# Nanobody substitutions against a BolA family transcriptional regulator

The target is a BolA family transcriptional regulator from unclassified Alphaproteobacteria, possibly a single domain of it.

Target sequence: MSLRERIISILTKELTPIYINVVDFSEKHRGHAGYGEKGESHFDVVVVSDRFSGKSRVERQKLVYGFLAEEMKTQIHALTLKTLTVEEADKRQLFQ

Starting nanobody, numbered sequentially along the chain: QVQLVESGGGSVQAGGSLRLSCAASGKLSDIYTLGWFRQAPGKEREGVAALNRIIDRTYYADSVKGRFTVSLDNAKNTVYLQMNSLKPEDTALYYCAALLVYWSRPPRVSLVDYWGQGTQVTVSA

Predicted starting complex, target first:
Amino acid sequence: MSLRERIISILTKELTPIYINVVDFSEKHRGHAGYGEKGESHFDVVVVSDRFSGKSRVERQKLVYGFLAEEMKTQIHALTLKTLTVEEADKRQLFQ
Amino acid sequence: QVQLVESGGGSVQAGGSLRLSCAASGKLSDIYTLGWFRQAPGKEREGVAALNRIIDRTYYADSVKGRFTVSLDNAKNTVYLQMNSLKPEDTALYYCAALLVYWSRPPRVSLVDYWGQGTQVTVSA
């Protein structure tokens, strides 16, 4: 199971989302990382879940970092998050 | 690039069964969802069944629940659609589809990243 697949699996279990997109940008940072690993260190994550309702952006980020705490310590160098409710995603036309 | 190749379509009498296959090849690492859409003459293309490759979760359209089963052979990267108790209303061109995102609601045409060429299923009364 790739790190991308593991991120999707963890967030799906914890957040019951309607949508996840995980994009691996590790190619841009391969030389700078210096680890010799095959990609999977820099991710953009979009998660749409009503489990974010009533939570600030900071609270949502803390929640997601908490779910991924072990991966953040060992494998993820950079994580960019967009954390939306279903209503927020609809207003942004994310699924058009 | 991803290629999706369907097979198994054909003609059958009402009450019969067919099994569709979709072999996926190419750059498969980012595909999260594999599934089936269909388009009958004069109608919009609609989602029939889908499954997520990572999470053990399936979707079925209400019109096919209990009659159709979607399954995946990960070793062969092949998705199947077992269609039982076929009705004339199931007559359509069936498309294999692949999505690069997780999506838990009824599949949308707008979210499909790759399409197969389609295989015809004809169910006579």
């Amino acid at each position: 199971m790739s790190l991308r697949e593991r991120i999707i699996s963890i967030l799906t279990k914890e957040l019951t989302p309607i949508y996840i997109n995980v994009v691996d940008f590790s190619e841009k940072h391969r030389g700078h990382a210096g680890y010799g690993e095959k990609g999977e260190s820099h991710f953009d994550v979009v998660v749409v879940s009503d489990r974010f309702s009533g939570k600030s952006r900071v609270e949502r980020q803390k929640l997601v970092y908490g779910f991924l705490a072990e991966e953040m310590k060992t494998q993820i160098h950079a994580l960019t998050l967009k954390t939306l409710t279903v209503e927020e995603a609809d207003k942004r036309q994310l699924f058009q | 690039q991803v290629q999706l190749v369907e097979s198994g379509g054909g003609s059958v009498q009402a009450g019969g069964s067919l099994r569709l296959s979709c072999a996926a090849s190419g750059k498969l690492s980012d595909i999260y969802t594999l599934g089936w859409f269909r388009q009958a003459p004069g109608k919009e293309r609609e989602g029939v069944a889908a499954l997520n490759r990572i999470i053990d979760r399936t979707y079925y359209a209400d019109s096919v629940k209990g009659r159709f089963t979607v399954s995946l052979d990960n070793a062969k990267n092949t998705v199947y659609l077992q269609m039982n108790s076929l009705k004339p209303e199931d007559t359509a061109l069936y498309y294999c589809a692949a999505l690069l995102v997780y999506w838990s609601r009824p599949p949308r045409v707008s979210l499909v990243d790759y399409w197969g060429q389609g295989t015809q299923v004809t169910v006579s009364a």

Every structure and binding outcome here is computed, and none has been measured.

## I54V and S104A

Do I54V and S104A together make the binder stickier in the model?

Prediction: No, less sticky. In CDR2, Ile54 packs against the target's helix at Glu5, whereas the shorter valine only grazes Met1, Glu5 and Ser9. In CDR3, alanine keeps Ser104's packing and backbone hydrogen bond with target Ile18, but lacks the hydroxyl that bonds to the backbone of Pro17. Either loss could matter. The starting design remains the incumbent, the best so far and the parent of the next mutant.

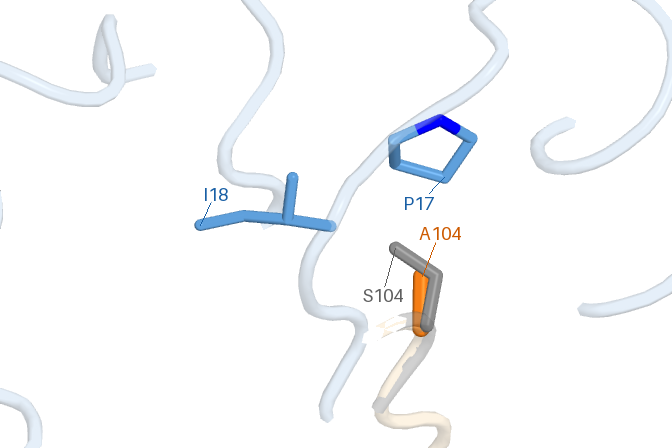
S104A beside target Pro17 and Ile18, with the old side chain gray, the new one orange and target residues blue. Dashes in these pictures mark polar contacts in a single prediction; the discussion ignores those that don't recur across predictions.

## S104F

Is S104F expected to loosen the binder's hold?

Prediction: Yes, the hold is greatly reduced. Ser104 lies against target Pro17 and Ile18, and with phenylalanine there, no reliable complex emerges. A large ring probably cannot fit where the two backbones come so close. The incumbent stays.

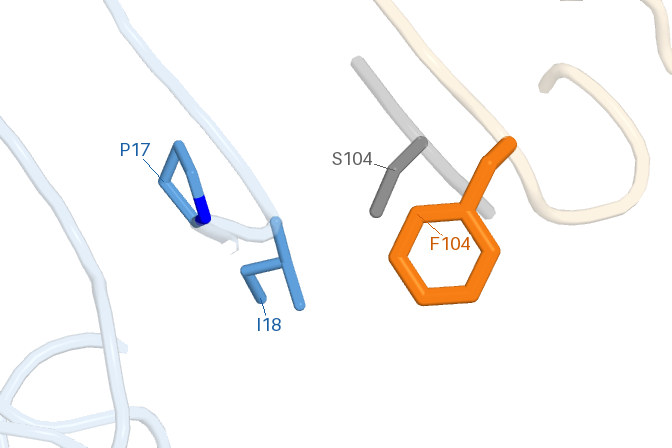
S104F overlaid on the incumbent's pose, beside target Pro17 and Ile18.

## Y102N

Is the Y102N mutant predicted to bind more strongly?

Prediction: No, it appears to bind far more weakly. Tyr102 in CDR3 packs against target Thr12 and the stretch from Pro17 to Ile20, and its backbone hydrogen-bonds to that of Ile20. The mutant has no dependable placement, plausibly because a small, polar asparagine cannot cover the same surface. Tyrosine is kept.

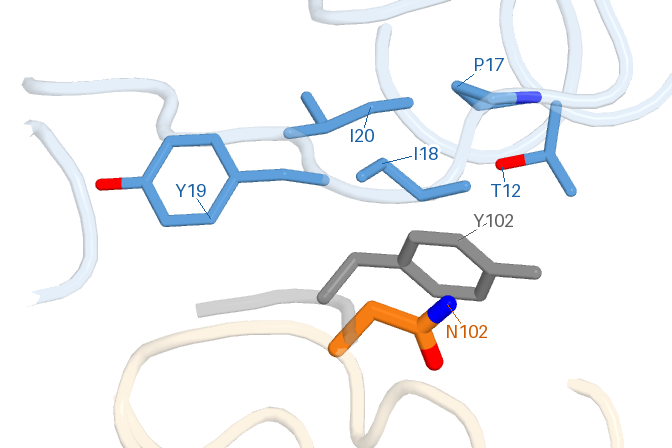
Y102N overlaid on the incumbent's pose, with target Thr12 and Pro17 through Ile20.

## L100N

Does L100N make the modelled binder stickier?

Prediction: No, much less sticky. Leu100 in CDR3 hydrogen-bonds to target Arg4 through its backbone, which asparagine could also do, yet the mutant's position on the target becomes uncertain. The contacts do not explain this, though leucine may support the loop's shape. The substitution is dropped.

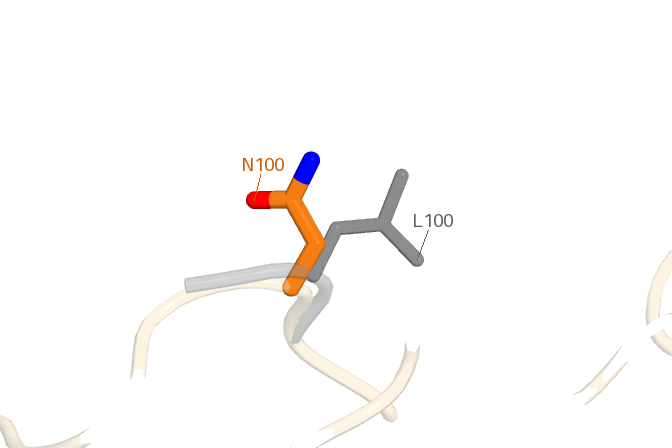
L100N overlaid on the incumbent's pose, with no target residue near enough to draw.

## I55N

Does I55N reduce the predicted hold on the target?

Prediction: No, the hold becomes firmer. Ile55 in CDR2 packs on Ser9 and Thr12 of the target's helix, while asparagine merely brushes Thr12. Binder Tyr32 takes over from Ile54 in touching target Glu5, and binder Ser110 gains packing on target Gln96. A polar side chain may suit this polar patch, or let the binder settle differently. This mutant becomes the incumbent.

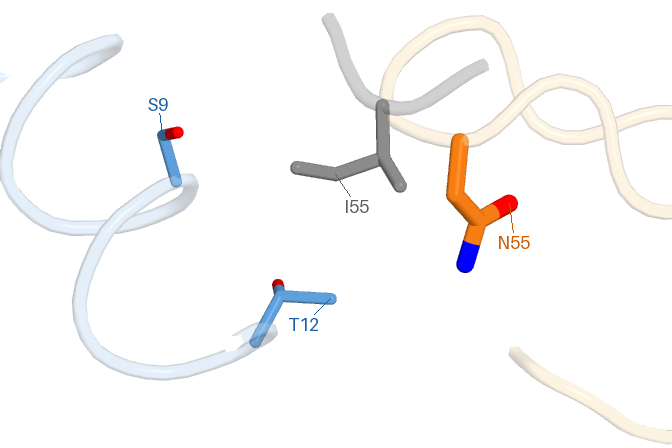
I55N near target Ser9 and Thr12.

## V101I and S104V

Is the mutant with V101I and S104V predicted to bind more strongly?

Prediction: No, it appears to bind far more weakly, with no trustworthy docked structure. In the incumbent's CDR3, Val101 packs on target Tyr19 and Asn21, and Ser104 hydrogen-bonds to the backbones of target Pro17 and Ile18. A branched valine could crowd that backbone pairing, but this mutant cannot separate the substitutions. Neither is carried forward.

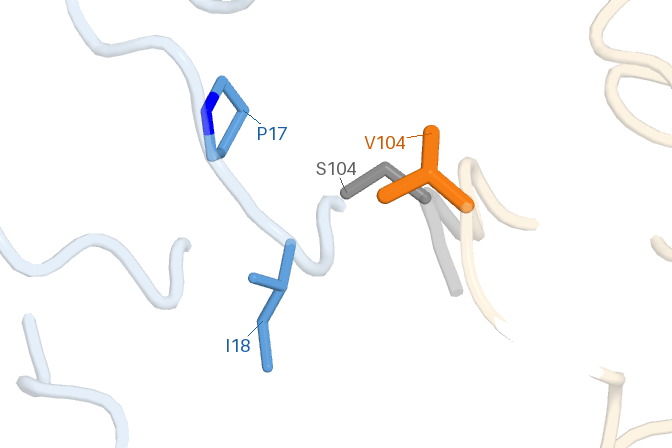
S104V overlaid on the incumbent's pose, beside target Pro17 and Ile18.

## Y102W

Does Y102W make the binder stickier in the model?

Prediction: No, much less sticky. Tryptophan retains Tyr102's packing on target Thr12, Tyr19 and Ile20, along with the backbone bond to Ile20. It hydrogen-bonds to the backbone of Pro17 but stops packing on Pro17 and Ile18. Since asparagine also fares badly, the site seems to need tyrosine's particular size and shape. The incumbent stays.

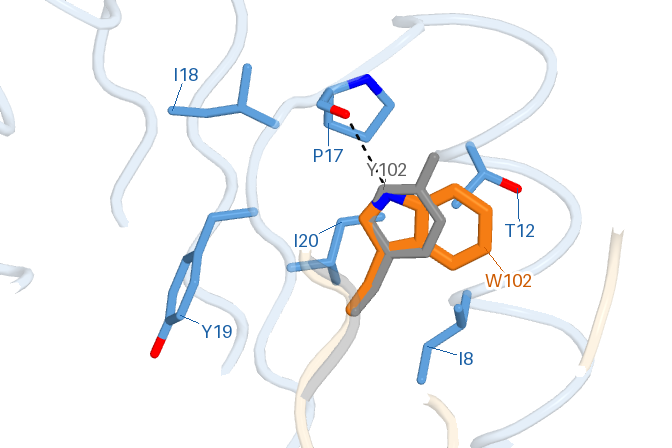
Y102W among target Ile8, Thr12 and Pro17 through Ile20.

## S104R

Is S104R expected to weaken the binder's grip?

Prediction: Yes, the grip is much weaker. Arginine keeps the backbone bond to target Ile18 and packs against that residue, but serine's bond to Pro17 disappears, and binder Ser110 loses its packing on target Gln96. As with phenylalanine and valine, extra bulk is a likely culprit. Serine stays.

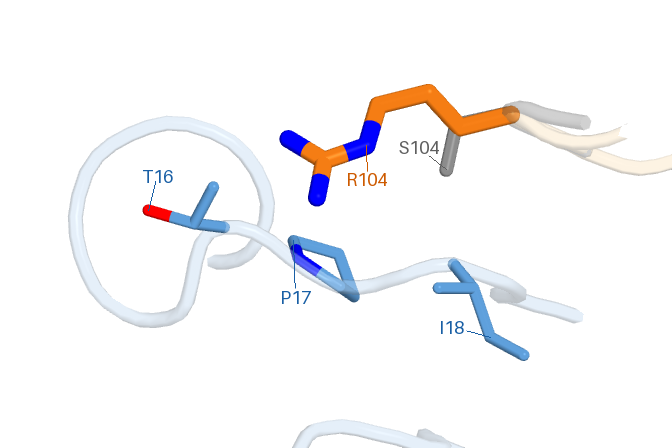
S104R beside target Thr16, Pro17 and Ile18.

## I54V

Is the I54V mutant predicted to bind more strongly?

Prediction: Yes, it appears to bind more strongly. In the incumbent, Ile54 packs on target Ile8 and Thr12, and valine keeps only Thr12. Binder Tyr32 also loses a hydrogen bond to target Arg4 and packing on Glu5, while binder Ser110 leaves Gln96. These losses do not explain the gain. Unlike the earlier I54V mutant, this one has Asn55 and Ser104, so context may matter. It becomes the incumbent.

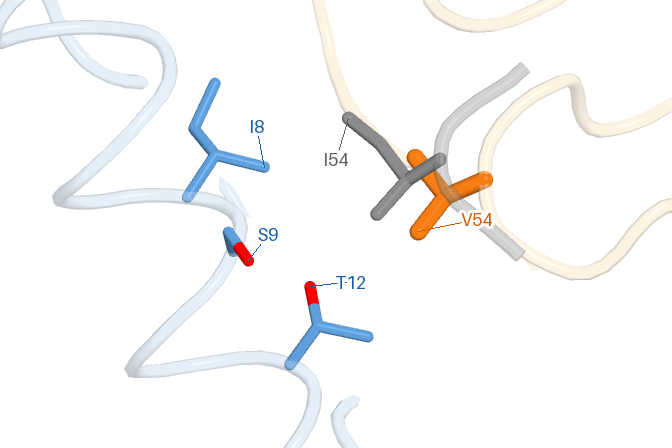
I54V facing target Ile8, Ser9 and Thr12.

## V101F and L111V

Do V101F and L111V make the modelled binder stickier?

Prediction: No, much less sticky. Val101 rests on target Tyr19 and Asn21, while Leu111, also in CDR3, lightly touches target Tyr19 and Phe95. The mutant cannot be placed with confidence. Phenylalanine may crowd the target's strand, or valine may leave the loop underpacked. Both are discarded.

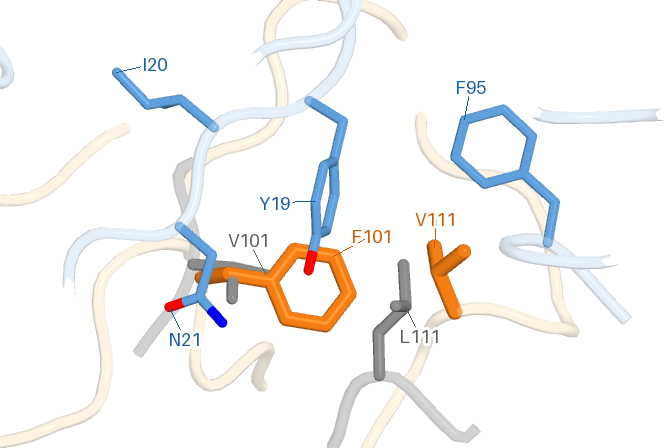
V101F and L111V near target Tyr19, Ile20, Asn21 and Phe95.

## Y32D and S104A

Do Y32D and S104A reduce the predicted hold?

Prediction: No, the hold becomes firmer. Tyr32 in CDR1 packs on target Arg4 and Ile8, whereas the negatively charged aspartate forms a salt bridge with Arg4. Ala104 gives up serine's bond to target Pro17 but keeps the backbone bond to Ile18 and packs against it. Binder Val54 shifts from target Thr12 to Ile8 and Ser9, binder Ser110 regains Gln96, and binder Tyr102 loses Ile18. The salt bridge is a plausible source of the gain, but neither substitution is tested alone. Both enter the incumbent.

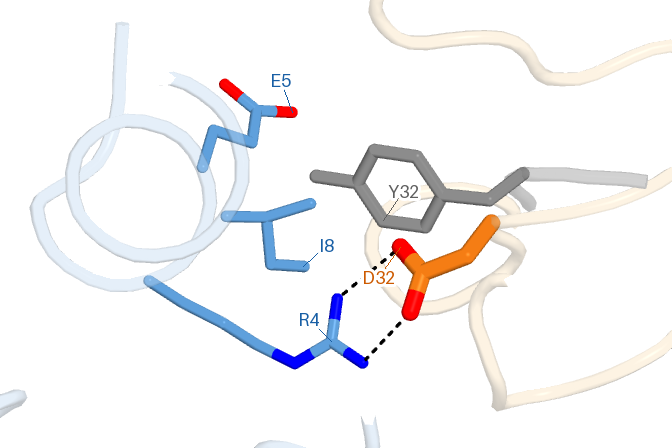
Y32D with target Arg4, Glu5 and Ile8.

## R108L and S110F

Is the mutant with R108L and S110F predicted to bind more strongly?

Prediction: No, it appears to bind far more weakly. In CDR3, Arg108 packs on target Phe95, while Ser110 hydrogen-bonds to the backbone of Phe95 and packs on Gln96. With both made hydrophobic, no convincing complex forms. They may suit the target's chain end poorly or disturb the binder's loop, and their effects cannot be separated. The incumbent stays.

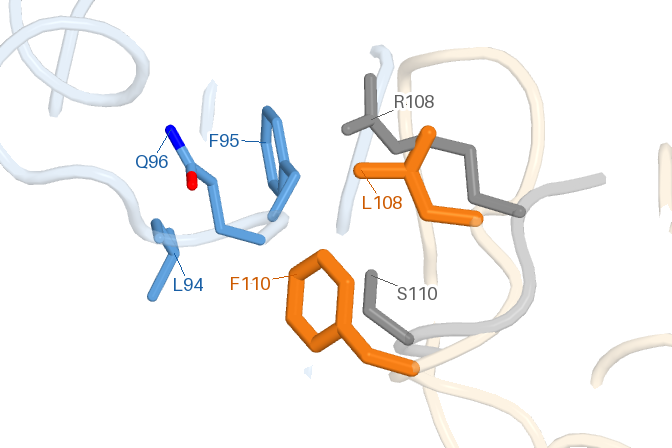
R108L and S110F overlaid on the incumbent's pose, near target Leu94, Phe95 and Gln96.

## N55H

Does N55H make the binder stickier in the model?

Prediction: No, about equally sticky. Where Asn55 only skims target Thr12, histidine packs against it and forms a hydrogen bond. Binder Tyr102 also regains contact with target Ile18. The additions bring no clear benefit, suggesting that this position accepts either polar residue without needing close contact. Asparagine is kept.

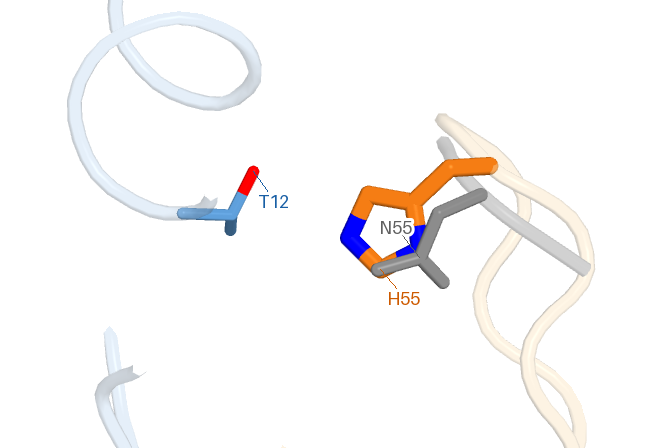
N55H beside target Thr12.

## V101I

Is V101I expected to loosen the binder's hold?

Prediction: No, the hold is essentially unaffected. Isoleucine packs on target Tyr19 and Asn21 just as valine does, so there seems to be room for a slightly longer branched side chain. This points to S104V as the likelier problem in their earlier pairing, although the incumbent has changed since. Valine stays at 101.

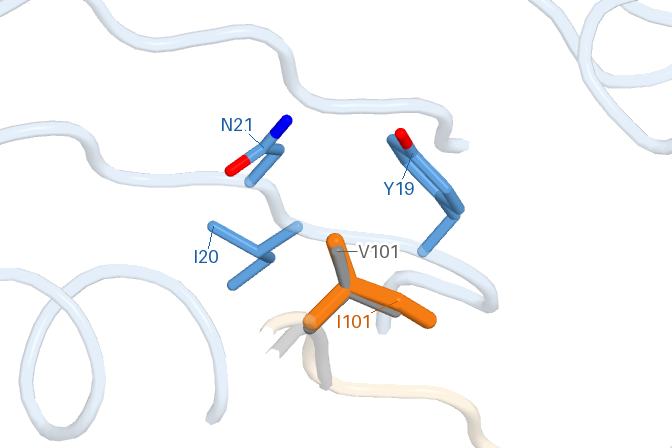
V101I against target Tyr19, Ile20 and Asn21.

## S110H

Is the S110H mutant predicted to bind more strongly?

Prediction: No, it appears comparable. Histidine preserves the packing on target Gln96 but loses serine's hydrogen bond to the backbone of Phe95. That bond therefore seems dispensable, at least when another polar side chain takes serine's place. The incumbent is unchanged.

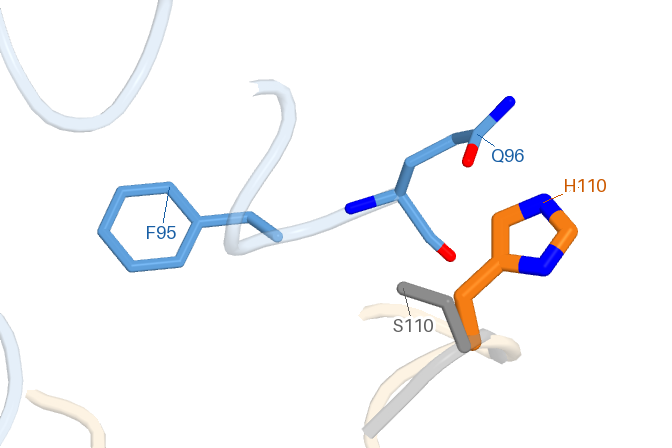
S110H near target Phe95 and Gln96.

## R108Y

Does R108Y make the modelled binder stickier?

Prediction: No, less sticky. Arg108 packs on target Phe95, while tyrosine makes no consistent contact with the target. Arginine's long, flexible, positively charged side chain may reach the phenylalanine ring in a way that a stiffer tyrosine cannot. Arginine is retained.

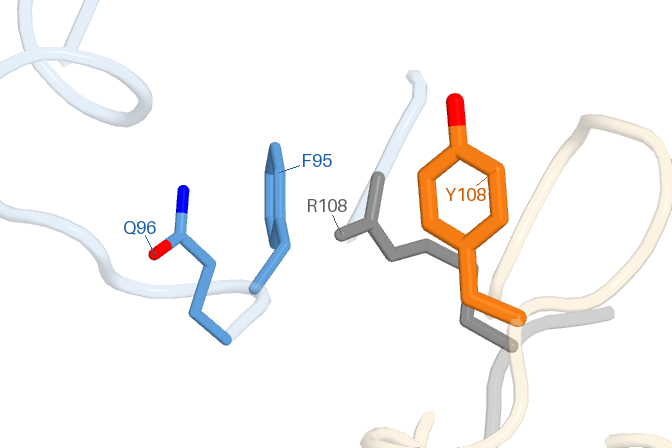
R108Y near target Phe95 and Gln96.

## L111S

Does L111S reduce the predicted hold on the target?

Prediction: Yes, the hold is greatly reduced. Leu111 makes only glancing contact with target Tyr19 and Phe95, yet serine leaves the binder without a well-defined placement. Such light contact hardly explains the loss. Leucine may brace CDR3 itself, which would also fit the result for the mutant containing L111V. The incumbent stays.

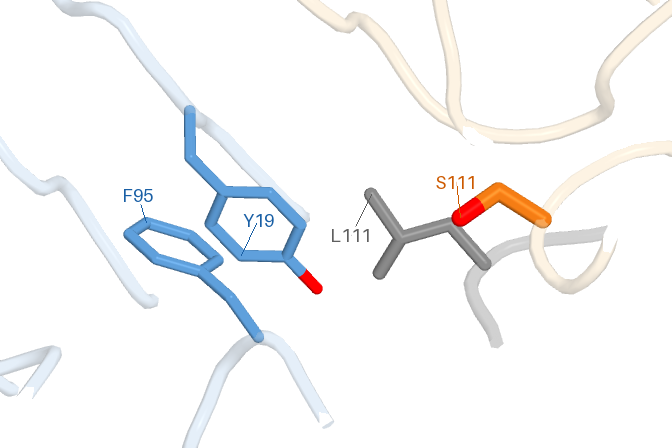
L111S near target Tyr19 and Phe95.

## W103M and R105I

Is the mutant with W103M and R105I predicted to bind more strongly?

Prediction: No, it appears to bind far more weakly. In CDR3, Trp103 spans target Ile18, Tyr19 and Phe95, and Arg105 packs on Ile18. The mutant yields no credible bound arrangement. Methionine probably cannot replace the broad ring on this hydrophobic patch, although R105I may contribute too. Neither is adopted.

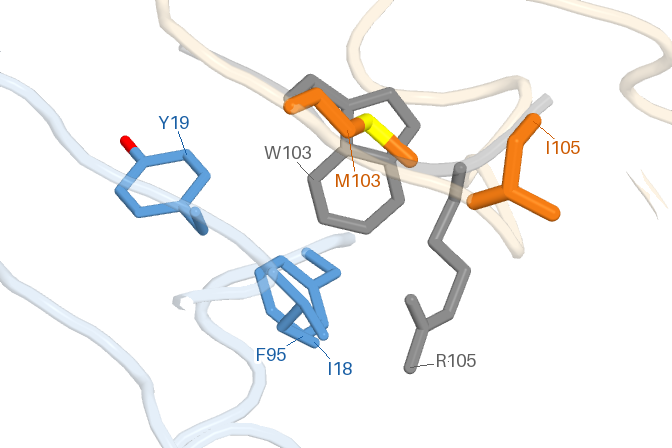
W103M and R105I with target Ile18, Tyr19 and Phe95.

## The final design

The best design overall is the last incumbent, carrying Y32D, I54V, I55N and S104A. It is predicted to bind far better than the starting nanobody, with a confidently modelled interface.

Final sequence: QVQLVESGGGSVQAGGSLRLSCAASGKLSDIDTLGWFRQAPGKEREGVAALNRVNDRTYYADSVKGRFTVSLDNAKNTVYLQMNSLKPEDTALYYCAALLVYWARPPRVSLVDYWGQGTQVTVSA

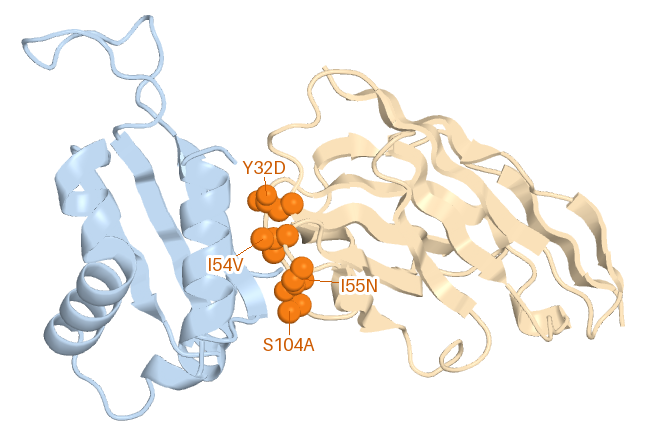
The final complex, with the target pale blue, the binder pale orange and side chains that differ from the start as orange spheres.

## What this target wants from a binder

The predictions favor a CDR3 that lies along the target's strand, with the backbones of binder positions 102 and 104 hydrogen-bonded to target Ile20 and Ile18. They favor valine or isoleucine at 101, tyrosine at 102 and a small residue, alanine or serine, at 104. Trp103 and Arg105 are best kept, though they are only tested together.

At the target's helix, the favored design offers Arg4 salt bridges from binder Asp30 and Asp32, and sets binder Val54 against Ile8 and Ser9, with polar asparagine or histidine at 55. Near target Phe95 and Gln96, the predictions favor arginine at binder position 108 and accept serine or histidine at 110.

The changes to avoid, by these predictions, are added bulk at 104, asparagine or tryptophan at 102, tyrosine at 108, and the paired substitutions V101F with L111V and R108L with S110F. Small polar replacements for the binder's Leu100 and Leu111 are also strongly disfavored, even though those side chains have little direct contact with the target.